The binder, a nanobody, covered a mixed surface on hypoxanthine phosphoribosyltransferase from Phycisphaerae: a hydrophobic patch formed by loop phenylalanines and a helix near the C-terminus, bordered by acidic loops and a small polar site at the start of another helix. All structures and effects described here came from computation, and none was measured in an experiment.

Target sequence: MPLCPYNEFMRQDIERILIDRETIARRITELGREIVDQLGTIEDDGLILVPIMTGSITFVADLMRELPIRMRIGLVTASSYPGTSTTSQGVDLQGMHLPESLDGRHILIIDDILDSGRTIQRVRSEIEARSPSSIQSCVLLRKKIPSAMETPCEYVGFDIDNEFVVGYGLDFDDYYRNLPDIGVLREEIIRSALADDAS

Starting nanobody: EVQLVESGGGLVQPGGSLTLSCAASGFDVEAENMAWYRQAPGKKRELVAAIISEYPPNYMDSVKGRFTISRDNAKNSVYLQMNSLRAEDTAVYYCARIPYSNLSPESWGQGTLVTVSS

The two are predicted to dock like this:
């Protein structure tokens, strides 16, 4: 087989399913209930969801439909500006589609996975500069490593081991986002990618 | 600011041992994939060893059983223990951070020279 690692579903690249789509759906319903219960009486356009794109695309689409609360969505893109060094936290933000002032607003940051905590911390810092009434974070996955477990995060879908996961918006080289489950990527796919990039 | 600083290189006789160190700043090595690469004169840079997530460490065939990659999260450092060194191991060794998104090295140190010569 001279070429393509892709099959029609790319599932041959998956070692095993870590969390299937039905389990994800049930957890998102529970997570939505937890958020609503805690947010309670936020009124009159007070809630803004801040999904960190692109990885949170699937998660936010499903989660927001479990939140029967009046709200707005402000996108944040966590990508590098070409030629820009923002190495103090190792995360570059390309843009934030939020008002300059967040007075009276309650912010819920939404991300797909919490591992180093750098992305959430960087986004939180940028939002704090705009004086919101509150900031909370919601992640679908949190890795059971000290940096992630020590990062403040109010809502966690699943705690997982330190594995290389793809699917449900999570990617490897922009691939696998469309897999409906969260799966562990096969070791040989990792080895092939490392060998190709050595030069 | 992301920085990787290699150290521990030097001149060693065949059969000898060296431990290379890579001190990282600006990120946590615990949360990242890390690797050692090397480049011999006139050759392409090649992967030597990598730690990717919880997979077993990955080694190039010619160093398996002789080299060991490890990390010390408390010191935010990555190591390459090199045993039974051979002349063909002579190269500049580089520490690299491997992003989850595509496994292409995006942050490199300046390298540390290892010379295996009698």
């Amino acid at each position: 087989m001279p070429l393509c690692p892709y099959n029609e579903f790319m599932r041959q690249d998956i070692e095993r399913i870590l969390i299937d789509r039905e389990t994800i759906a049930r957890r998102i319903t529970e997570l939505g209930r937890e958020i609503v219960d805690q947010l309670g009486t936020i009124e009159d356009d007070g809630l803004i969801l801040v999904p960190i794109m692109t990885g949170s695309i699937t998660f936010v689409a499903d989660l927001m439909r479990e939140l029967p609360i009046r709200m707005r969505i402000g996108l944040v893109t966590a990508s590098s500006y070409p030629g820009t060094s923002t190495t103090s936290q190792g995360v570059d933000l390309q843009g934030m589609h939020l008002p300059e002032s967040l007075d009276g607003r309650h912010i819920l940051i939404i991300d797909d996975i919490l591992d180093s905590g750098r992305t959430i911390q960087r986004v939180r810092s940028e939002i704090e500069a705009r004086s919101p009434s509150s900031i909370q974070s919601c992640v679908l996955l949190r890795k059971k490593i000290p940096s992630a477990m020590e990062t403040p995060c109010e809502y966690v879908g699943f705690d997982i081991d330190n594995e290389f996961v793809v699917g449900y918006g999570l990617d490897f080289d922009d691939y696998y986002r469309n897999l409906p489950d969260i799966g562990v990527l096969r070791e040989e796919i990792i080895r092939s990618a490392l060998a190709d990039d050595a030069s | 600011e992301v920085q990787l600083v290699e150290s521990g290189g030097g001149l060693v006789q065949p059969g000898g041992s060296l431990t290379l160190s890579c001190a990282a700043s600006g990120f946590d090595v615990e949360a990242e994939n890390m690797a050692w690469y090397r480049q011999a004169p006139g050759k392409k840079r090649e992967l030597v060893a990598a730690i990717i997530s919880e997979y077993p460490p990955n080694y190039m065939d010619s160093v398996k059983g002789r080299f060991t990659i490890s990390r010390d999260n408390a010191k935010n450092s990555v190591y390459l223990q090199m045993n039974s060194l051979r002349a063909e191991d002579t190269a500049v060794y580089y520490c690299a951070r491997i992003p989850y998104s595509n496994l292409s090295p995006e942050s490199w140190g300046q390298g540390t020279l290892v010379t295996v010569s009698s």

Residues were numbered sequentially along each chain, without an antibody numbering scheme. At the start, binder I52 and Y55 in CDR2 and L103 in CDR3 covered the patch made by target F164, F172, I190 and L194. CDR1 lay against target S116, R118, I145 and P146. Each trial was made from the best design so far, called the template.

## Trial 1: N33->L and I52->N

Together, N33->L and I52->N were predicted to weaken binding, and the starting design remained the template. Binder I52 had rested on target F164, I190 and L194, while N33 only grazed F164. The variant could not be placed reliably, so its contacts were unknown. A polar amide would plausibly suit that patch less well than isoleucine, but the two mutations were not separated.

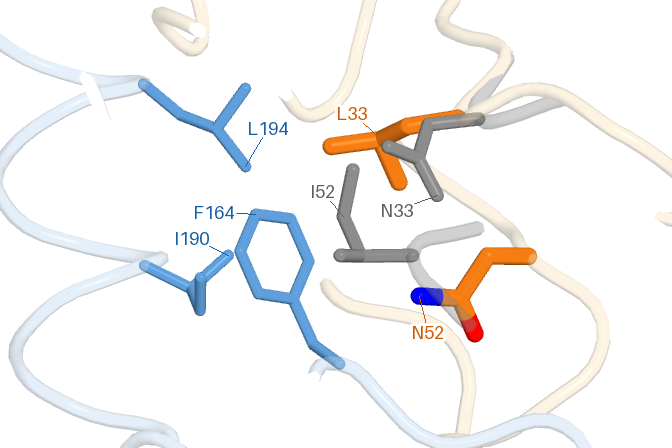
I52->N and N33->L laid onto the template's pose near target F164, I190 and L194, with old side chains gray, new ones orange and target residues blue. Dashes in these pictures mark polar contacts in a single prediction; the text counts only contacts that most of the models share.

## Trial 2: E30->D and N102->D

With E30->D and N102->D, predicted affinity increased, and both were carried forward. In CDR1, E30 had lain against target I145 and P146. The shorter aspartate kept the P146 contact and hydrogen-bonded to both the backbone and side chain of target S147, a natural arrangement for a carboxylate at the start of a helix. In CDR3, N102 had leaned on target D173, whereas D102 only brushed that area. The new hydrogen bonds seemed the likelier source of the gain, though this trial alone could not establish it.

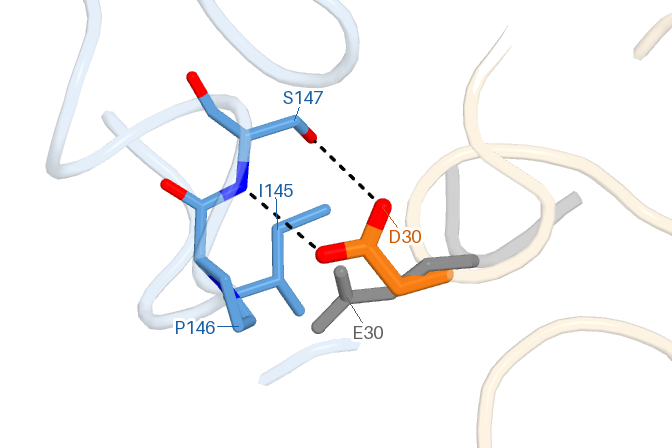
E30->D beside target I145, P146 and S147.

## Trial 3: A31->L and L103->H

Combining A31->L with L103->H gave a far poorer predicted binder, and neither was kept. The small A31 of CDR1 had sat against target S116, and binder L103 against target F172, I190 and L194. No dependable pose emerged. Leucine may have crowded the first site, or the more polar histidine may have been a poor match for the second.

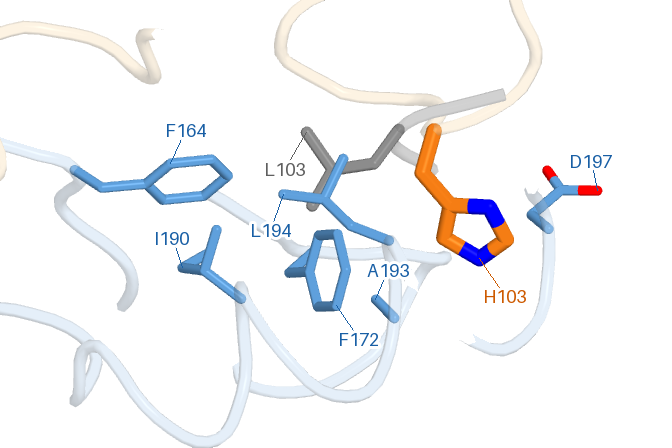
L103->H laid onto the template's pose, among target F164, F172, I190 and L194.

## Trial 4: Y55->R and E106->D

Computed binding fell sharply with Y55->R and E106->D, leaving the template unchanged. Binder Y55 had packed against target F164, E187 and I190 and hydrogen-bonded to the backbone of L185. In CDR3, E106 had touched target P82 and paired with the backbone of G83. The variant's placement was too uncertain to interpret. Losing an aromatic ring on the hydrophobic patch was a plausible cost, although the shorter acid at 106 could also have contributed.

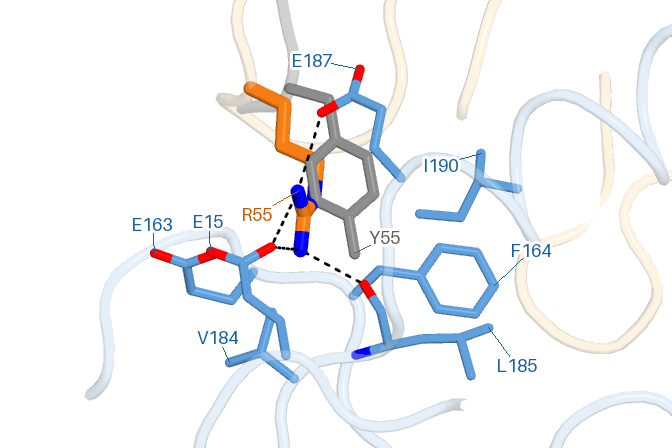
Y55->R with target E163, F164, L185, E187 and I190.

## Trial 5: N58->F

N58->F in CDR2 strengthened the modelled interaction and entered the template. The asparagine had hydrogen-bonded to target R191 and touched L194. Phenylalanine gave up that bond but lay along the target helix, against E187, I190, R191 and L194. The larger side chain probably helped by reaching more of this helix, where even the charged residues offered aliphatic stems for packing.

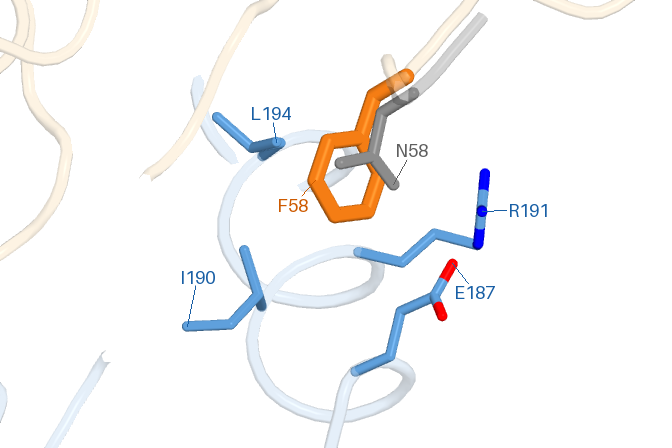
N58->F alongside target E187, I190, R191 and L194.

## Trial 6: I52->L and Y55->M

I52->L with Y55->M was predicted to weaken binding greatly, so the template stood. Both original CDR2 residues had contacted target F164 and I190, and the variant had no trustworthy pose. The replacements were hydrophobic, but leucine branches differently from isoleucine, and methionine has neither the ring nor the hydroxyl of tyrosine. Hydrophobicity alone was apparently insufficient at one or both positions.

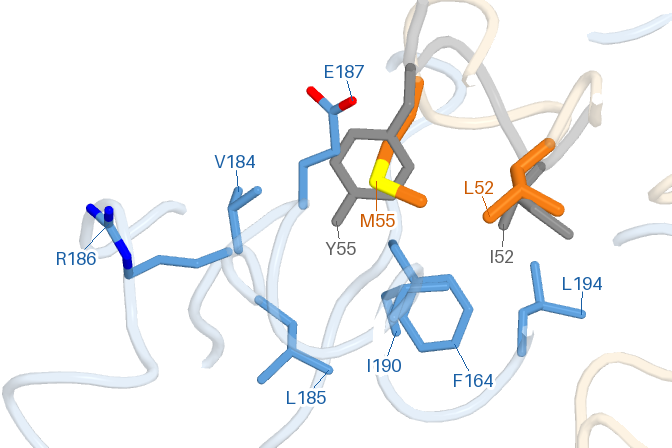
I52->L and Y55->M with target F164, L185, E187, I190 and L194.

## Trial 7: S101->R

Predicted affinity decreased with S101->R in CDR3, and serine was retained. Its backbone had hydrogen-bonded to that of target D173. Arginine instead formed salt bridges with target D112 and D171 and touched L170. Elsewhere, binder D30 lost its bond to the target S147 backbone, and binder I52 lost contact with target L194. Accommodating the long side chain may have cost more across the interface than the salt bridges returned.

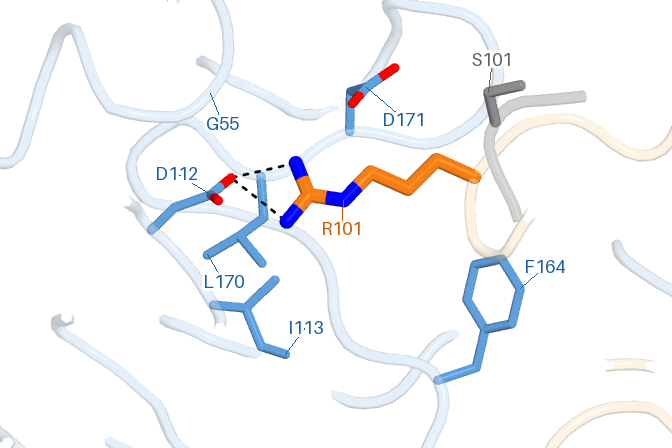
S101->R near target D112, L170 and D171.

## Trial 8: D28->N and Y100->R

D28->N and Y100->R produced a better predicted binder, which became the template. In CDR1, D28 had scarcely reached target S147, whereas N28 hydrogen-bonded to it. In CDR3, R100 preserved the tyrosine's packing on target F164 and exchanged a hydrogen bond to K143 for bonds to the backbones of V165 and D171. A guanidinium group is well suited to bridging backbone carbonyls in this way. Binder S53 also gained contact with target F164, and binder E54 bonded to the target N162 backbone, though it came near the like-charged D161. Either mutation, or both, could have supplied the gain.

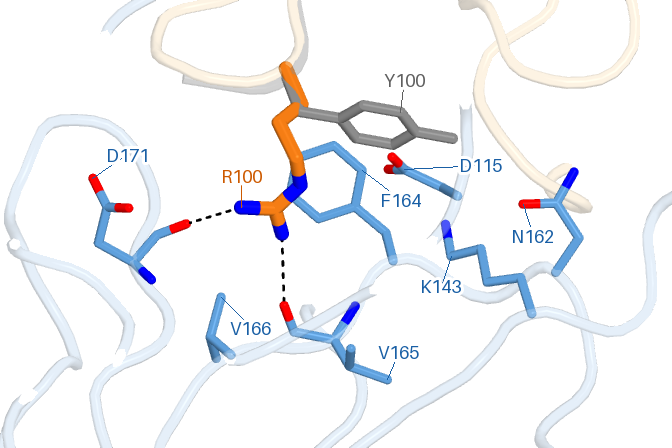
Y100->R among target K143, F164, V165 and D171.

## Trial 9: D102->N

The reversion D102->N left computed binding essentially unchanged, and the template kept D102. The aspartate had sat near the negative charge of target D173, while asparagine only skimmed F172 and D173. Relieving that apparent repulsion brought no clear benefit. This indifference suggested that E30->D had been the useful mutation in trial 2, although the background had since changed.

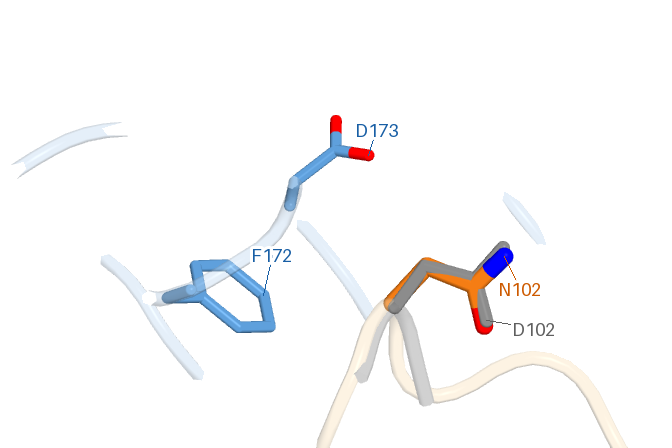
D102->N next to target F172 and D173.

## Trial 10: I52->F

The modelled interaction became much weaker with I52->F, which was dropped. Phenylalanine still touched target F164 and L194, but met F172 in place of I190, and the nanobody adopted a different pose. The ring was probably too bulky for the space that isoleucine had filled. As a single mutation, it showed that this CDR2 position was sensitive in its own right.

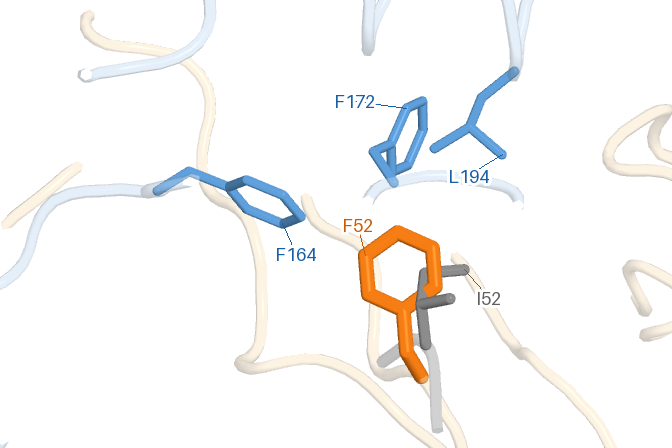
I52->F with target F164, F172 and L194, the template laid onto the variant's pose.

## Trial 11: P56->H

P56->H in CDR2 lowered predicted affinity steeply, and proline stayed. It had made only glancing contact with target E187. Histidine hydrogen-bonded to that glutamate, but with the nanobody in a different pose. Because proline restricts the backbone, it may have mattered mainly by holding the loop, including the neighbouring binder Y55, in shape.

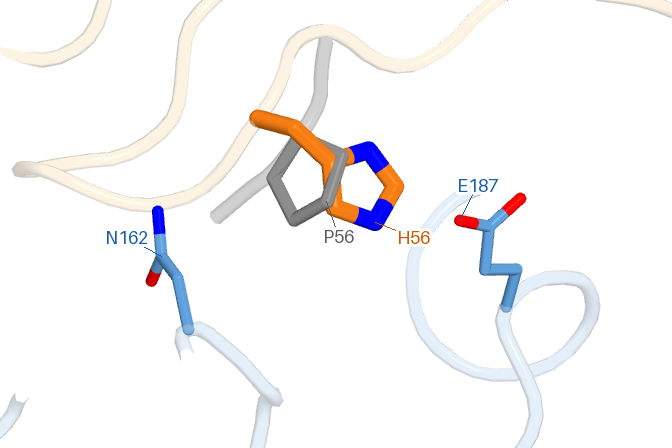
P56->H with target N162 and E187, the template laid onto the variant's pose.

## Trial 12: A31->D

A31->D made a much poorer predicted binder and was not kept. Alanine had rested on target S116. The aspartate instead lay against target I145, P146 and S147 and hydrogen-bonded to S147 as the pose shifted. Binder N28 lost its bond to that serine, and binder D30 lost both its packing on P146 and its bond to the S147 backbone. The new carboxylate appeared to compete for a site that its CDR1 neighbours already occupied.

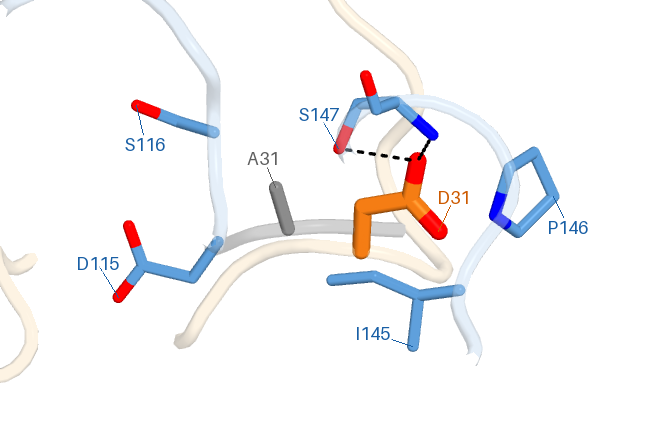
A31->D near target S116, I145, P146 and S147.

## Trial 13: F58->Q

Predicted affinity held about level with F58->Q, so F58 remained. Glutamine kept the contact with target L194 and replaced the ring's other packing with hydrogen bonds to E187 and R191. An aromatic ring was therefore not essential. Both phenylalanine and glutamine extend farther than the original asparagine, so reach along the helix was the likelier requirement.

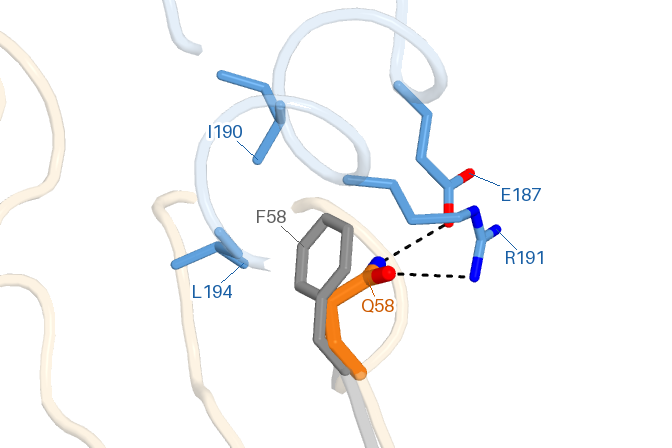
F58->Q alongside target E187, I190, R191 and L194.

## Trial 14: I98->L

Computed binding went up with I98->L in CDR3, and the mutation joined the template. Both side chains made only marginal contact with target L194, so the contacts did not explain the gain.

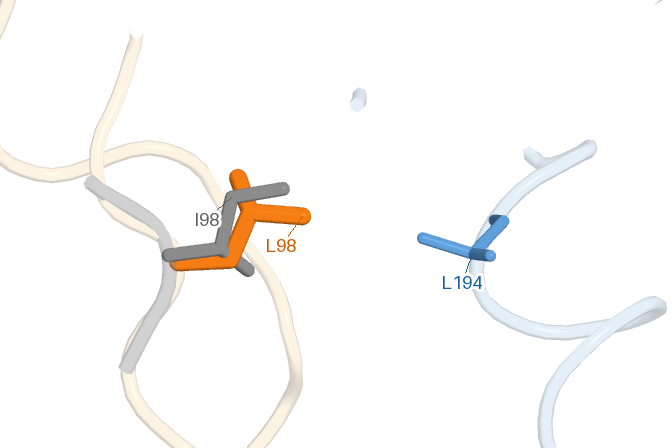
I98->L beside target L194.

## Trial 15: G26->W and Y55->T

G26->W and Y55->T together weakened the modelled interaction, and both were discarded. In CDR1, the G26 backbone had hydrogen-bonded to target R118, whereas tryptophan rested on target T86. Threonine at binder position 55 hardly reached target I190 and lost the tyrosine's contacts with F164, L185 and E187. Binder S53 gained contact with target N162, but the new packing apparently did not offset the losses at one or both sites.

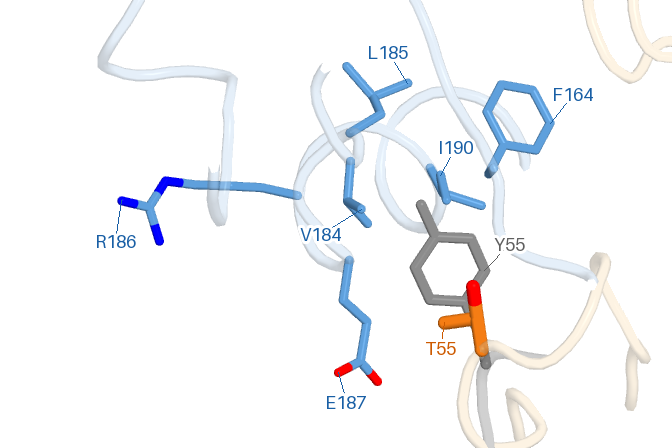
Y55->T with target F164, L185, E187 and I190.

## Trial 16: D30->R and Y55->R

D30->R with Y55->R caused a large drop in predicted affinity, and the template was retained. Binder R30 still touched target P146 and S147 and formed a salt bridge with E150, but the hydrogen bonds from binder positions 28 and 30 to S147 disappeared. Binder R55 paired with target E163 and abandoned the tyrosine's packing and backbone bond. As in trial 7, new salt bridges seemed a poor exchange for the existing contacts, though the cost could not be divided between the mutations.

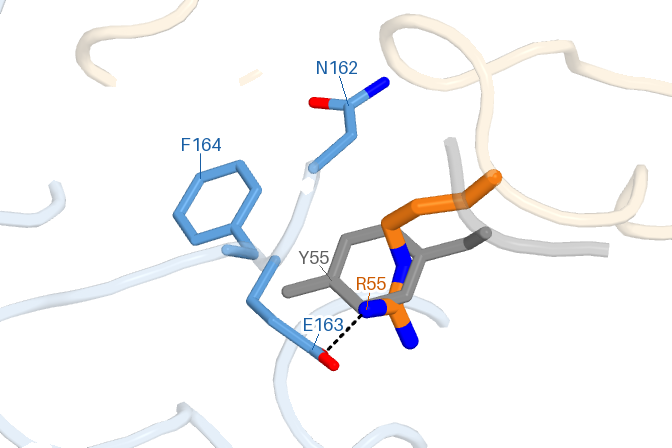
Y55->R with target N162, E163 and F164, the template laid onto the variant's pose.

## The best design and what the target favored

The best design came from trial 14 and carried D28->N, E30->D, N58->F, I98->L, Y100->R and N102->D. It was a far better predicted binder than the start, with a confidently modelled interface.

Final sequence: EVQLVESGGGLVQPGGSLTLSCAASGFNVDAENMAWYRQAPGKKRELVAAIISEYPPFYMDSVKGRFTISRDNAKNSVYLQMNSLRAEDTAVYYCARLPRSDLSPESWGQGTLVTVSS

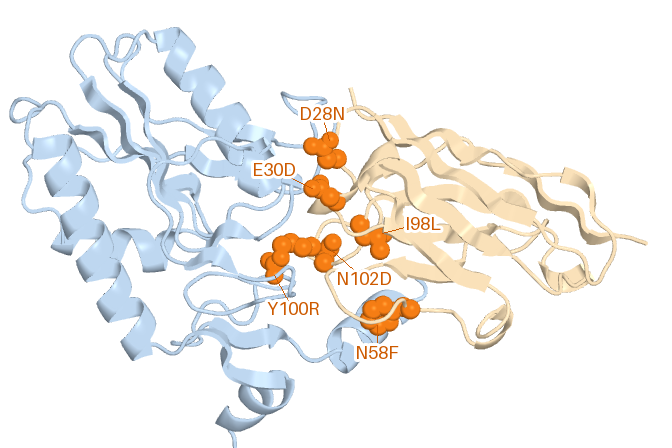
The whole final complex, with the target pale blue, the binder pale orange and side chains that differ from the start as orange spheres.

The predictions favored closely fitted hydrophobic cover over target F164, F172, I190 and L194. On the binder, that meant isoleucine at 52, leucine at 103 and a tyrosine at 55 that also bonded to the target backbone, although 55 and 103 were only ever changed alongside other positions. Proline was favored at 56 and leucine at 98, despite little direct contact. Position 58 accepted either phenylalanine or glutamine, both long enough to reach along the target helix.

Around that core, the predictions favored well-placed hydrogen bonds: short polar side chains at binder 28 and 30 facing target S147, a small alanine beside them at 31, and arginine at 100 reaching the backbones of target V165 and D171. Binder position 102 tolerated either aspartate or asparagine. They disfavored extra bulk at 52, every variant that replaced Y55, a competing acid at 31, and arginines that gained salt bridges at the expense of existing packing and hydrogen bonds.